Student: The target is an SDR family NAD(P)-dependent oxidoreductase from Clostridioides difficile: MRKVALVVGGGRSLGEYLSKHLAKVGYNVAIADLNEDNAKKVAEEIKTEFGCKSVGYGCNAIDERQVISTVKAIENDFDRIDLLVYNAGVAVSNKLTDFGY

The starting binder is this nanobody: EVQLVESGGGLVQPGGSLRLSCAASGRTSSTILMGWYRQAPGKGRELVAGIFVLDDSTGYADSVKGRFTISRDNAKNTLYLQMNSLRPEDTAVYYCAFYPSTKRPNIIVLPQYWGQGTLVTVSS

In silico complex, binder last:
């Protein structure tokens, strides 16, 4: 089963680069960004360029309810999370650890 | 367990250069991605540069592209950040982070390992 990476802040700048590179090296990529349209655009580009699974999510990473909802949506869509790349100026990684990721 | 120790920070004038080092010890053999974060006073931490272990490809935040270079020395288990053309806006505590990789669906929360940071002050 192909490994899954979640990139927080993955819809722009360095996060976009990291998302695309993870796809290149063999990950399916979930992209969370405050700007949902940017996350979806990067996900579509990944699918087109690398032919792997990618889905974009709008998520305000400092809002615990949105983080929980987003993680559940990713789990539903991908069944697993193997790698978390934190690229936002917030401490969202502790919340994801609390859910066993 | 991985221990990370940053060094190389200091006071430097605008336009100057510094080279940060991050020495890693412990079990680092499963690392897939290494990165440098920074935290300015009153701000959250942001990832400024990353390097992928398998192919050494690198990525940079827009604010540092062309000025900062991430590199590593696999033999010494050391990550570097060469910072050129420093600006007052680069003033921050700089942290390295190592992102483990797994062959199985282990839960990985990144960054999993942080150092204490090294302070970079850019001021005249």
């Amino acid at each position: 089963m192909r490994k899954v990476a979640l990139v927080v802040g993955g819809g722009r700048s360095l996060g976009e680069y990291l998302s695309k590179h993870l796809a290149k090296v063999g990950y399916n990529v979930a992209i969370a960004d405050l700007n949902e349209d940017n996350a979806k655009k990067v996900a579509e580009e990944i699918k087109t360029e690398f032919g792997c699974k990618s889905v974009g999510y709008g998520c305000n990473a400092i809002d615990e309810r949105q983080v929980i909802s987003t993680v559940k949506a990713i789990e539903n869509d991908f069944d697993r999370i193997d790698l978390l790349v934190y690229n936002a100026g917030v401490a969202v990684s502790n919340k994801l650890t609390d859910f066993g990721y | 367990e991985v221990q990370l120790v940053e060094s190389g920070g200091g006071l430097v004038q605008p336009g100057g250069s510094l080279r940060l080092s991050c020495a890693a010890s412990g079990r680092t053999s499963s690392t897939i991605l290494m990165g440098w974060y920074r935290q300015a006073p009153g701000k959250g931490r942001e990832l400024v540069a990353g390097i992928f272990v398998l192919d050494d490809s690198t990525g940079y935040a827009d604010s540092v592209k062309g000025r900062f270079t991430i590199s590593r020395d696999n033999a010494k288990n050391t990550l570097y950040l060469q910072m050129n053309s420093l600006r007052p806006e680069d003033t921050a505590v700089y942290y390295c982070a190592f992102y483990p990789s797994t062959k199985r669906p282990n839960i990985i929360v990144l960054p999993q390992y942080w150092g204490q940071g090294t302070l970079v002050t850019v001021s005249s």

Where do they meet?

Tutor: Mainly along a target helix bearing Tyr17, Leu18 and His21, and a largely hydrophobic strand from Leu83 to Tyr86. Numbering is sequential along each chain, with no antibody scheme. All structures and binding changes here are computed predictions, not observations.

Student: The first mutant changes the binder's Ile107 to Val in CDR3, where isoleucine rests against target Tyr101. What happens?

Tutor: It is predicted to boost binding, and joins the parent sequence, the best design so far. Valine only grazes target Ile81. Elsewhere, binder Leu33 reaches target Leu18, and binder Ser57 trades a hydrogen bond to His21 for a backbone bond to Tyr17, so the benefit may be indirect.

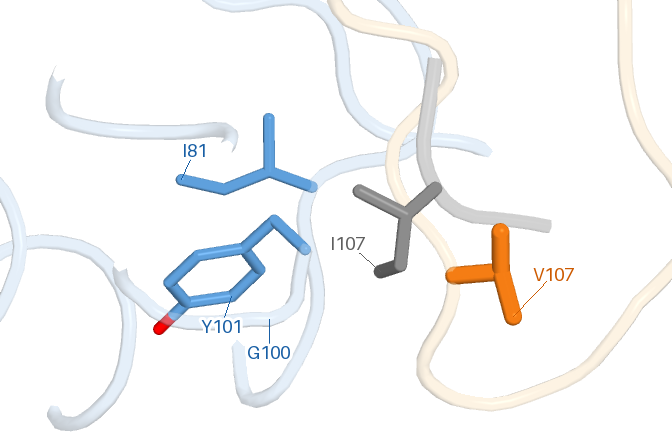
Ile107 to Val near target Ile81, Gly100 and Tyr101, with the old side chain gray, the new orange and target residues blue. Only one of the repeated predictions is pictured each time, with dashes for its possible hydrogen bonds; some don't hold up in repeat predictions, and the text doesn't count them.

Student: In CDR2, Thr58 hydrogen-bonds through its backbone to target Tyr17. What about Thr58 to Ser?

Tutor: Predicted binding gets a boost, and serine is carried forward. The backbone bond is unchanged, so the contacts don't explain the gain.

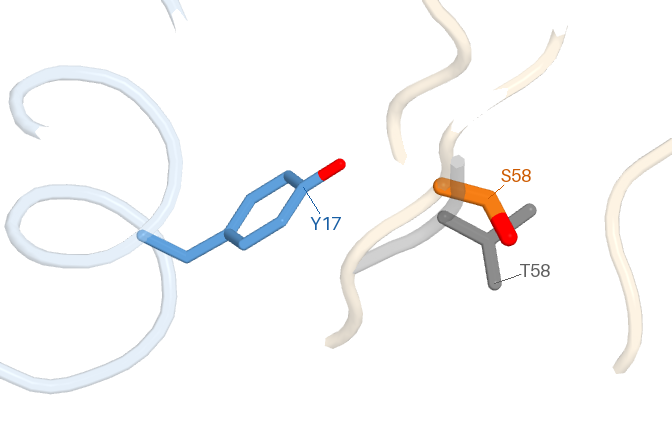
Thr58 to Ser beside target Tyr17.

Student: And Phe52 to Asn? That CDR2 ring lies against target Tyr17, Leu18, His21 and Leu22.

Tutor: This is predicted to diminish binding sharply, and the complex cannot be modelled reliably. Phenylalanine stays. A small polar amide is probably a poor cover for that hydrophobic helix face.

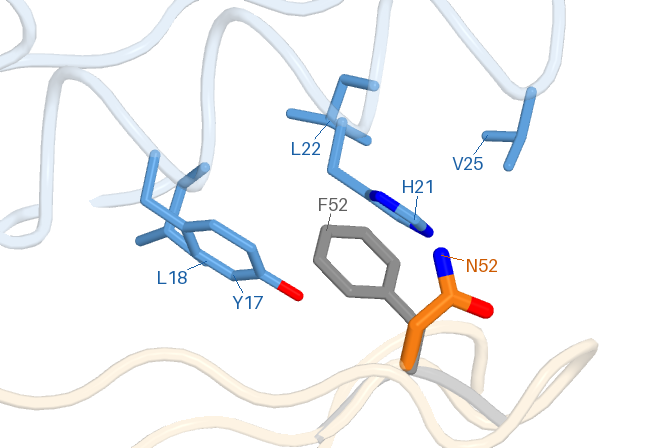
Phe52 to Asn, overlaid on the parent's pose, with target Tyr17, Leu18, His21, Leu22 and Val25.

Student: What does Ser58 to Lys do, given serine's backbone bond to target Tyr17?

Tutor: Predicted binding hardly moves, so serine remains. Lysine keeps the bond, which needs no particular side chain, and binder Tyr37 adds packing against target Tyr86.

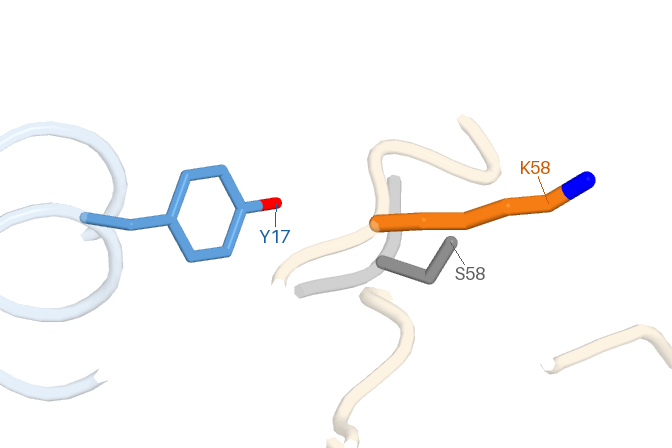
Ser58 to Lys beside target Tyr17.

Student: Tyr99 in CDR3 sits on target Leu83 and Val85. How does Tyr99 to Trp fare?

Tutor: Tryptophan is predicted to boost binding and enters the parent sequence. It keeps that packing and adds a hydrogen bond to the backbone of target Leu84, while binder Val109 meets target Asp82. The indole seems suited to a strand, offering both a broad hydrophobic face and an NH donor.

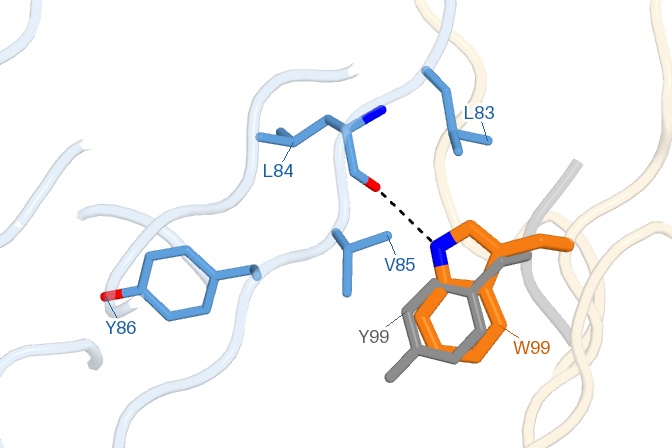
Tyr99 to Trp with target Leu83, Leu84, Val85 and Tyr86.

Student: Suppose we take Phe52 to Tyr, at the ring covering target Tyr17, Leu18, His21 and Leu22?

Tutor: The edit is predicted to diminish binding greatly, leaving no trustworthy pose, and is dropped. Being aromatic is evidently not enough. The added hydroxyl may crowd the helix or be buried without a partner.

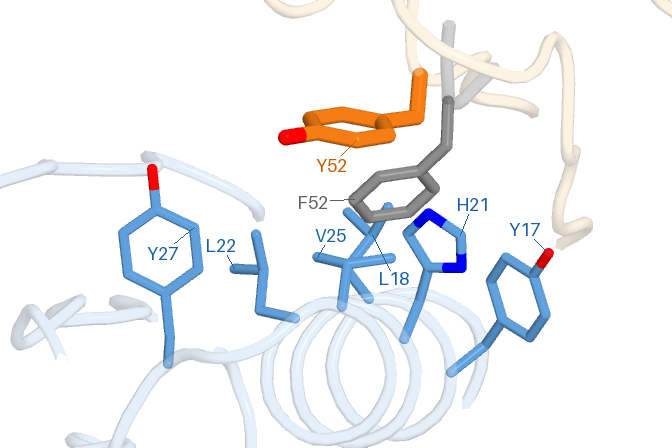
Phe52 to Tyr with target Tyr17, Leu18, His21, Leu22, Val25 and Tyr27.

Student: This mutant pairs Ser57 to Ala with Val107 to Ile. Serine hydrogen-bonds to target Tyr17 and touches His21, while valine brushes target Ile81 and Asp82. What results?

Tutor: Together they leave predicted binding about level, and neither is kept. Alanine still touches His21 but loses the Tyr17 bonds, and isoleucine makes only glancing contact. Some packing by binder Leu33, Phe52 and Val109 also goes. Serine's bonds may be dispensable, though the paired edits could mask each other.

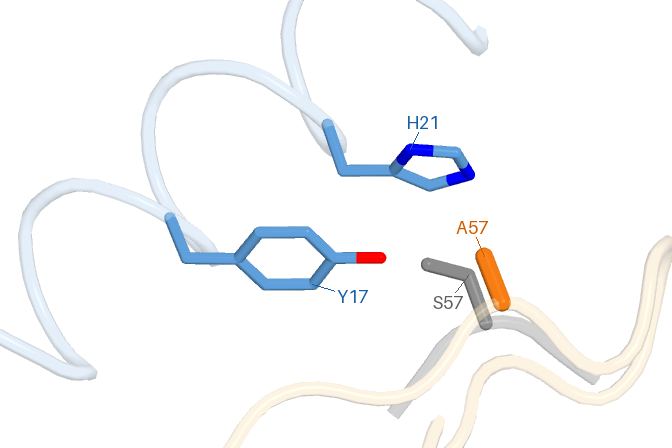
Ser57 to Ala with target Tyr17 and His21.

Student: What of Ile108 to Leu, where CDR3 leans on target Ile81?

Tutor: No real change in binding is predicted, and isoleucine stays. Leucine touches target Leu96 as well as Ile81, so an extra contact need not bring a gain.

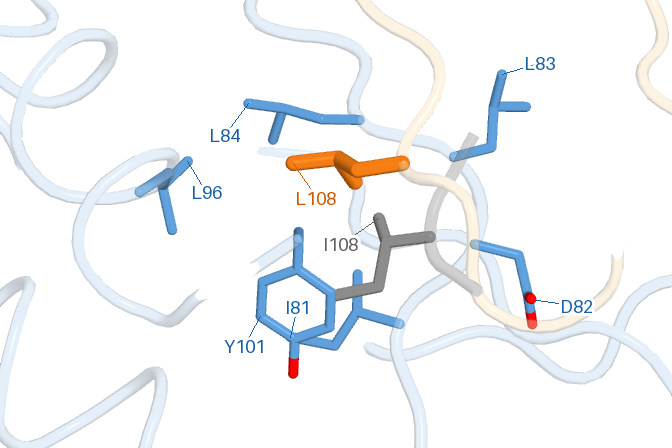
Ile108 to Leu with target Ile81, Asp82, Leu83, Leu84, Leu96 and Tyr101.

Student: Now Leu33 to Phe comes with Asp55 to Asn. The CDR1 leucine contacts target Leu18 and Val85, and the CDR2 aspartate hydrogen-bonds to target His21. How do they do?

Tutor: The pair is predicted to diminish binding severely and is discarded. No dependable pose emerges. A ring might overfill the space between helix and strand, or the lost charge might matter, but this mutant cannot separate the two.

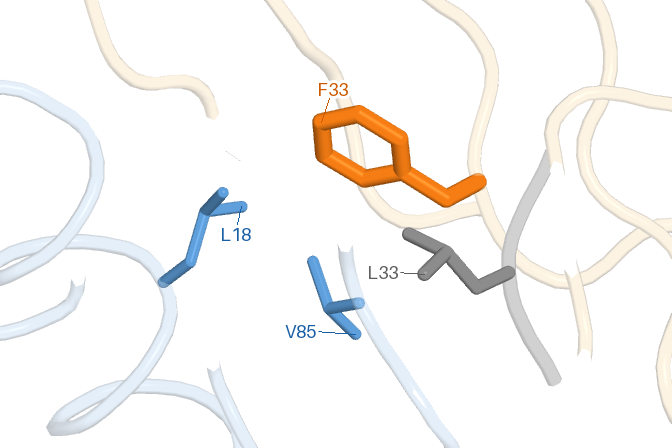
Leu33 to Phe with target Leu18 and Val85.

Student: Gly59 in CDR2 just skims target Leu14 and Tyr17. What follows from Gly59 to His?

Tutor: It is expected to diminish binding steeply, with no convincing placement of the nanobody, so glycine stays. Its light contact may reflect a gap too narrow for a ring.

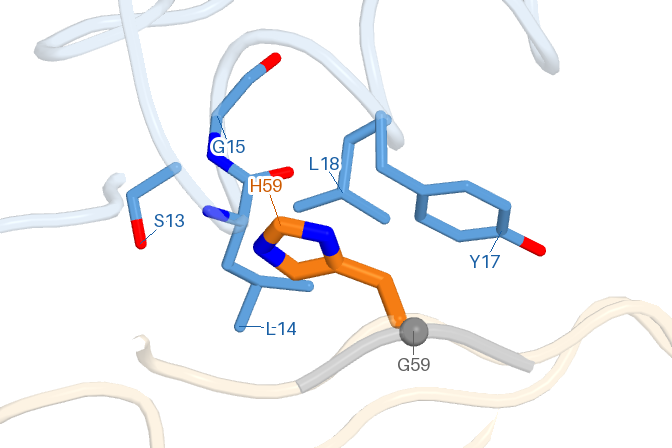
Gly59 to His, overlaid on the parent's pose, with target Ser13, Leu14, Gly15, Tyr17 and Leu18.

Student: How about Leu54 to Ile plus Leu110 to Ile? The first, in CDR2, rests on target Val25, and the second, in CDR3, on target Leu84.

Tutor: These are predicted to boost binding, and both pass into the parent sequence. Ile54 eases away from Val25, Ile110 stays on Leu84, and binder Ile108 gains target Leu83. Binder Asp62 loses a hydrogen bond to target Ser13, and binder Val109 its packing on Asp82. Beta-branching might steady CDR3 beside the strand, but neither edit can be credited alone.

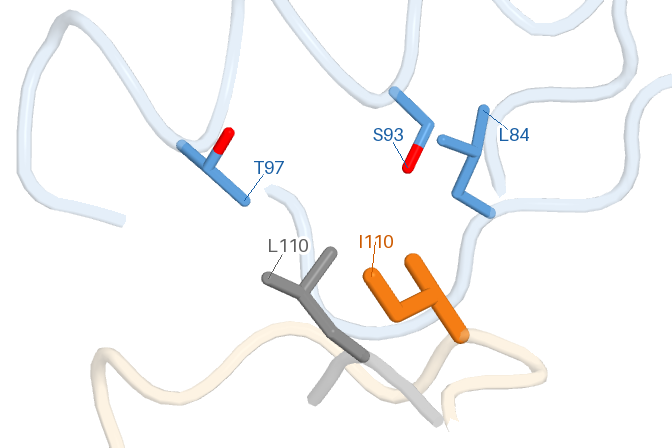
Leu110 to Ile with target Leu84, Ser93 and Thr97.

Student: What if we revert Ser58 to Thr, at the backbone bond to target Tyr17?

Tutor: Binding is predicted to be much the same, and serine is retained. The bond persists. Serine's earlier advantage therefore seems to depend on the surrounding sequence, or to be a weak preference.

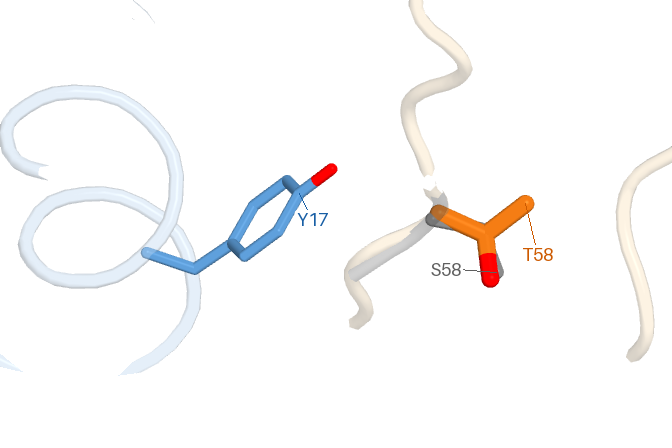
Ser58 to Thr beside target Tyr17.

Student: And Asp55 to Asn by itself, where aspartate bonds to target His21?

Tutor: Alone it is predicted to diminish binding drastically, without a credible pose, so aspartate stays. Asparagine is similar in size but neutral, suggesting that the carboxylate matters to His21. This edit could account for the earlier pair's loss, leaving Phe33's effect unknown.

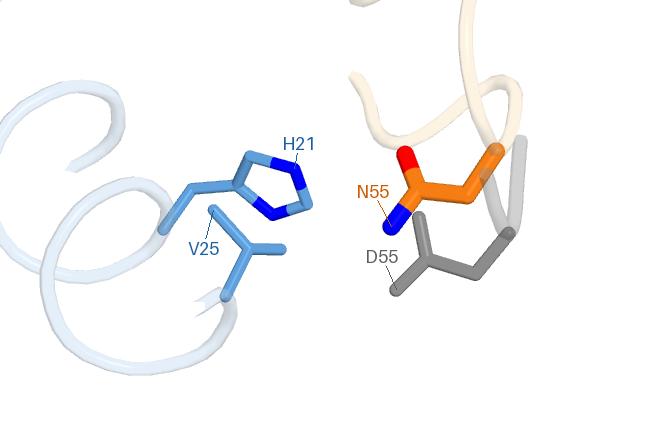
Asp55 to Asn with target His21 and Val25.

Student: Consider Phe52 to Leu with Ile110 to Val. Phenylalanine covers target Tyr17, Leu18, His21 and Leu22, and isoleucine contacts target Leu84. What is the result?

Tutor: The combination is predicted to diminish binding, and is set aside. Valine still meets Leu84, but Leu52 holds only His21. Binder Ile54 gains packing on Val25, while binder Leu33 loses Leu18, Asp55 its His21 bond, and Ser57 its backbone bond to Tyr17. A loosened grip on the helix is the likely cause, though valine may contribute.

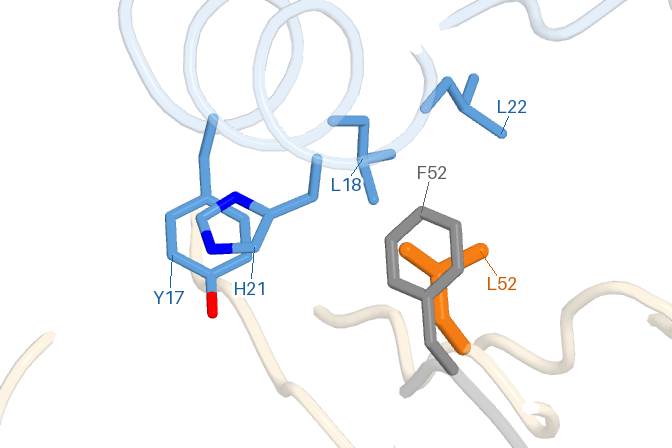
Phe52 to Leu with target Tyr17, Leu18, His21 and Leu22.

Student: Ser57 bonds to target Tyr17 and touches His21. Does Ser57 to His change anything?

Tutor: Predicted binding is essentially unaltered, so the parent sequence keeps serine. Histidine preserves those interactions and adds packing on Tyr17. The position appears to have room for different side chains.

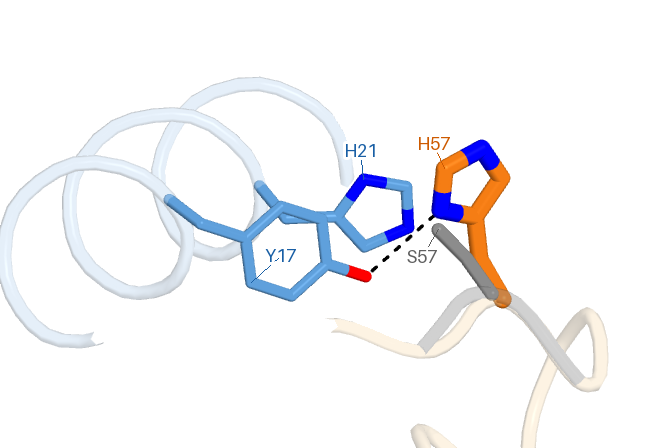
Ser57 to His with target Tyr17 and His21.

Student: And Gly59 to Leu, where glycine lightly meets target Leu14 and Tyr17?

Tutor: Leucine is predicted to diminish binding heavily, gives no reliable pose, and is not adopted. Since polar and hydrophobic replacements fare alike, the likely problem is bulk, or a backbone shape that needs glycine.

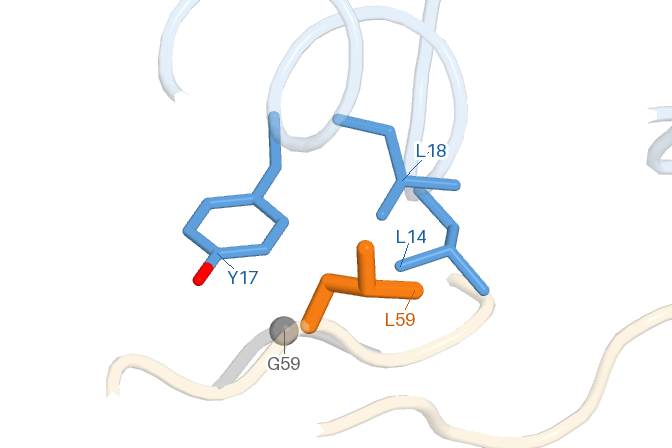
Gly59 to Leu, overlaid on the parent's pose, with target Leu14, Tyr17 and Leu18.

Student: Which design is best overall?

Tutor: The one carrying Leu54 to Ile, Thr58 to Ser, Tyr99 to Trp, Ile107 to Val and Leu110 to Ile. It is predicted to bind far better than the start, with a confidently modelled interface: EVQLVESGGGLVQPGGSLRLSCAASGRTSSTILMGWYRQAPGKGRELVAGIFVIDDSSGYADSVKGRFTISRDNAKNTLYLQMNSLRPEDTAVYYCAFWPSTKRPNVIVIPQYWGQGTLVTVSS

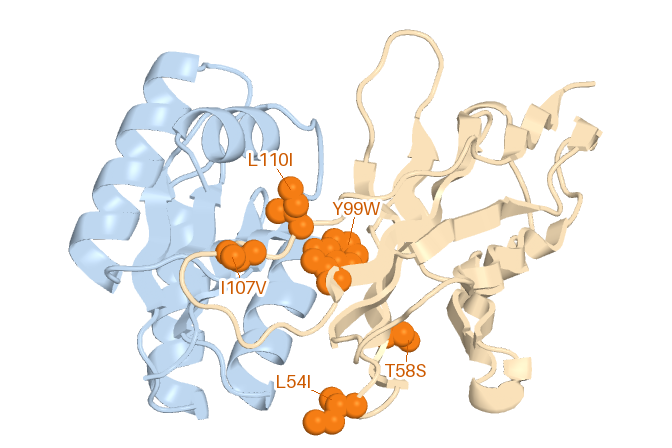
The final complex, with the target pale blue, the binder pale orange and side chains that differ from the start as orange spheres.

Student: So what does this target want from a binder?

Tutor: On the target's helix, the predictions favor binder Phe52 over the hydrophobic face, negatively charged Asp55 at His21, and glycine at 59. Binder Leu33 bridges that helix and the strand.

Along the strand, they favor Trp99, which covers target Leu83 and Val85 and bonds to Leu84's backbone. The aliphatic binder residues 108 to 110 lie alongside, with Val109 pairing backbone to backbone with target Asp82 and Leu84. Framework residues take part too, Tyr37 against target Tyr86 and Leu47 against target Leu14 and Asn87.

Binder positions 57, 58 and 108 look tolerant of the substitutions tried. The predictions argue against polar groups at 52, and probably a smaller hydrophobe there, against neutralizing Asp55, and against bulk at 59.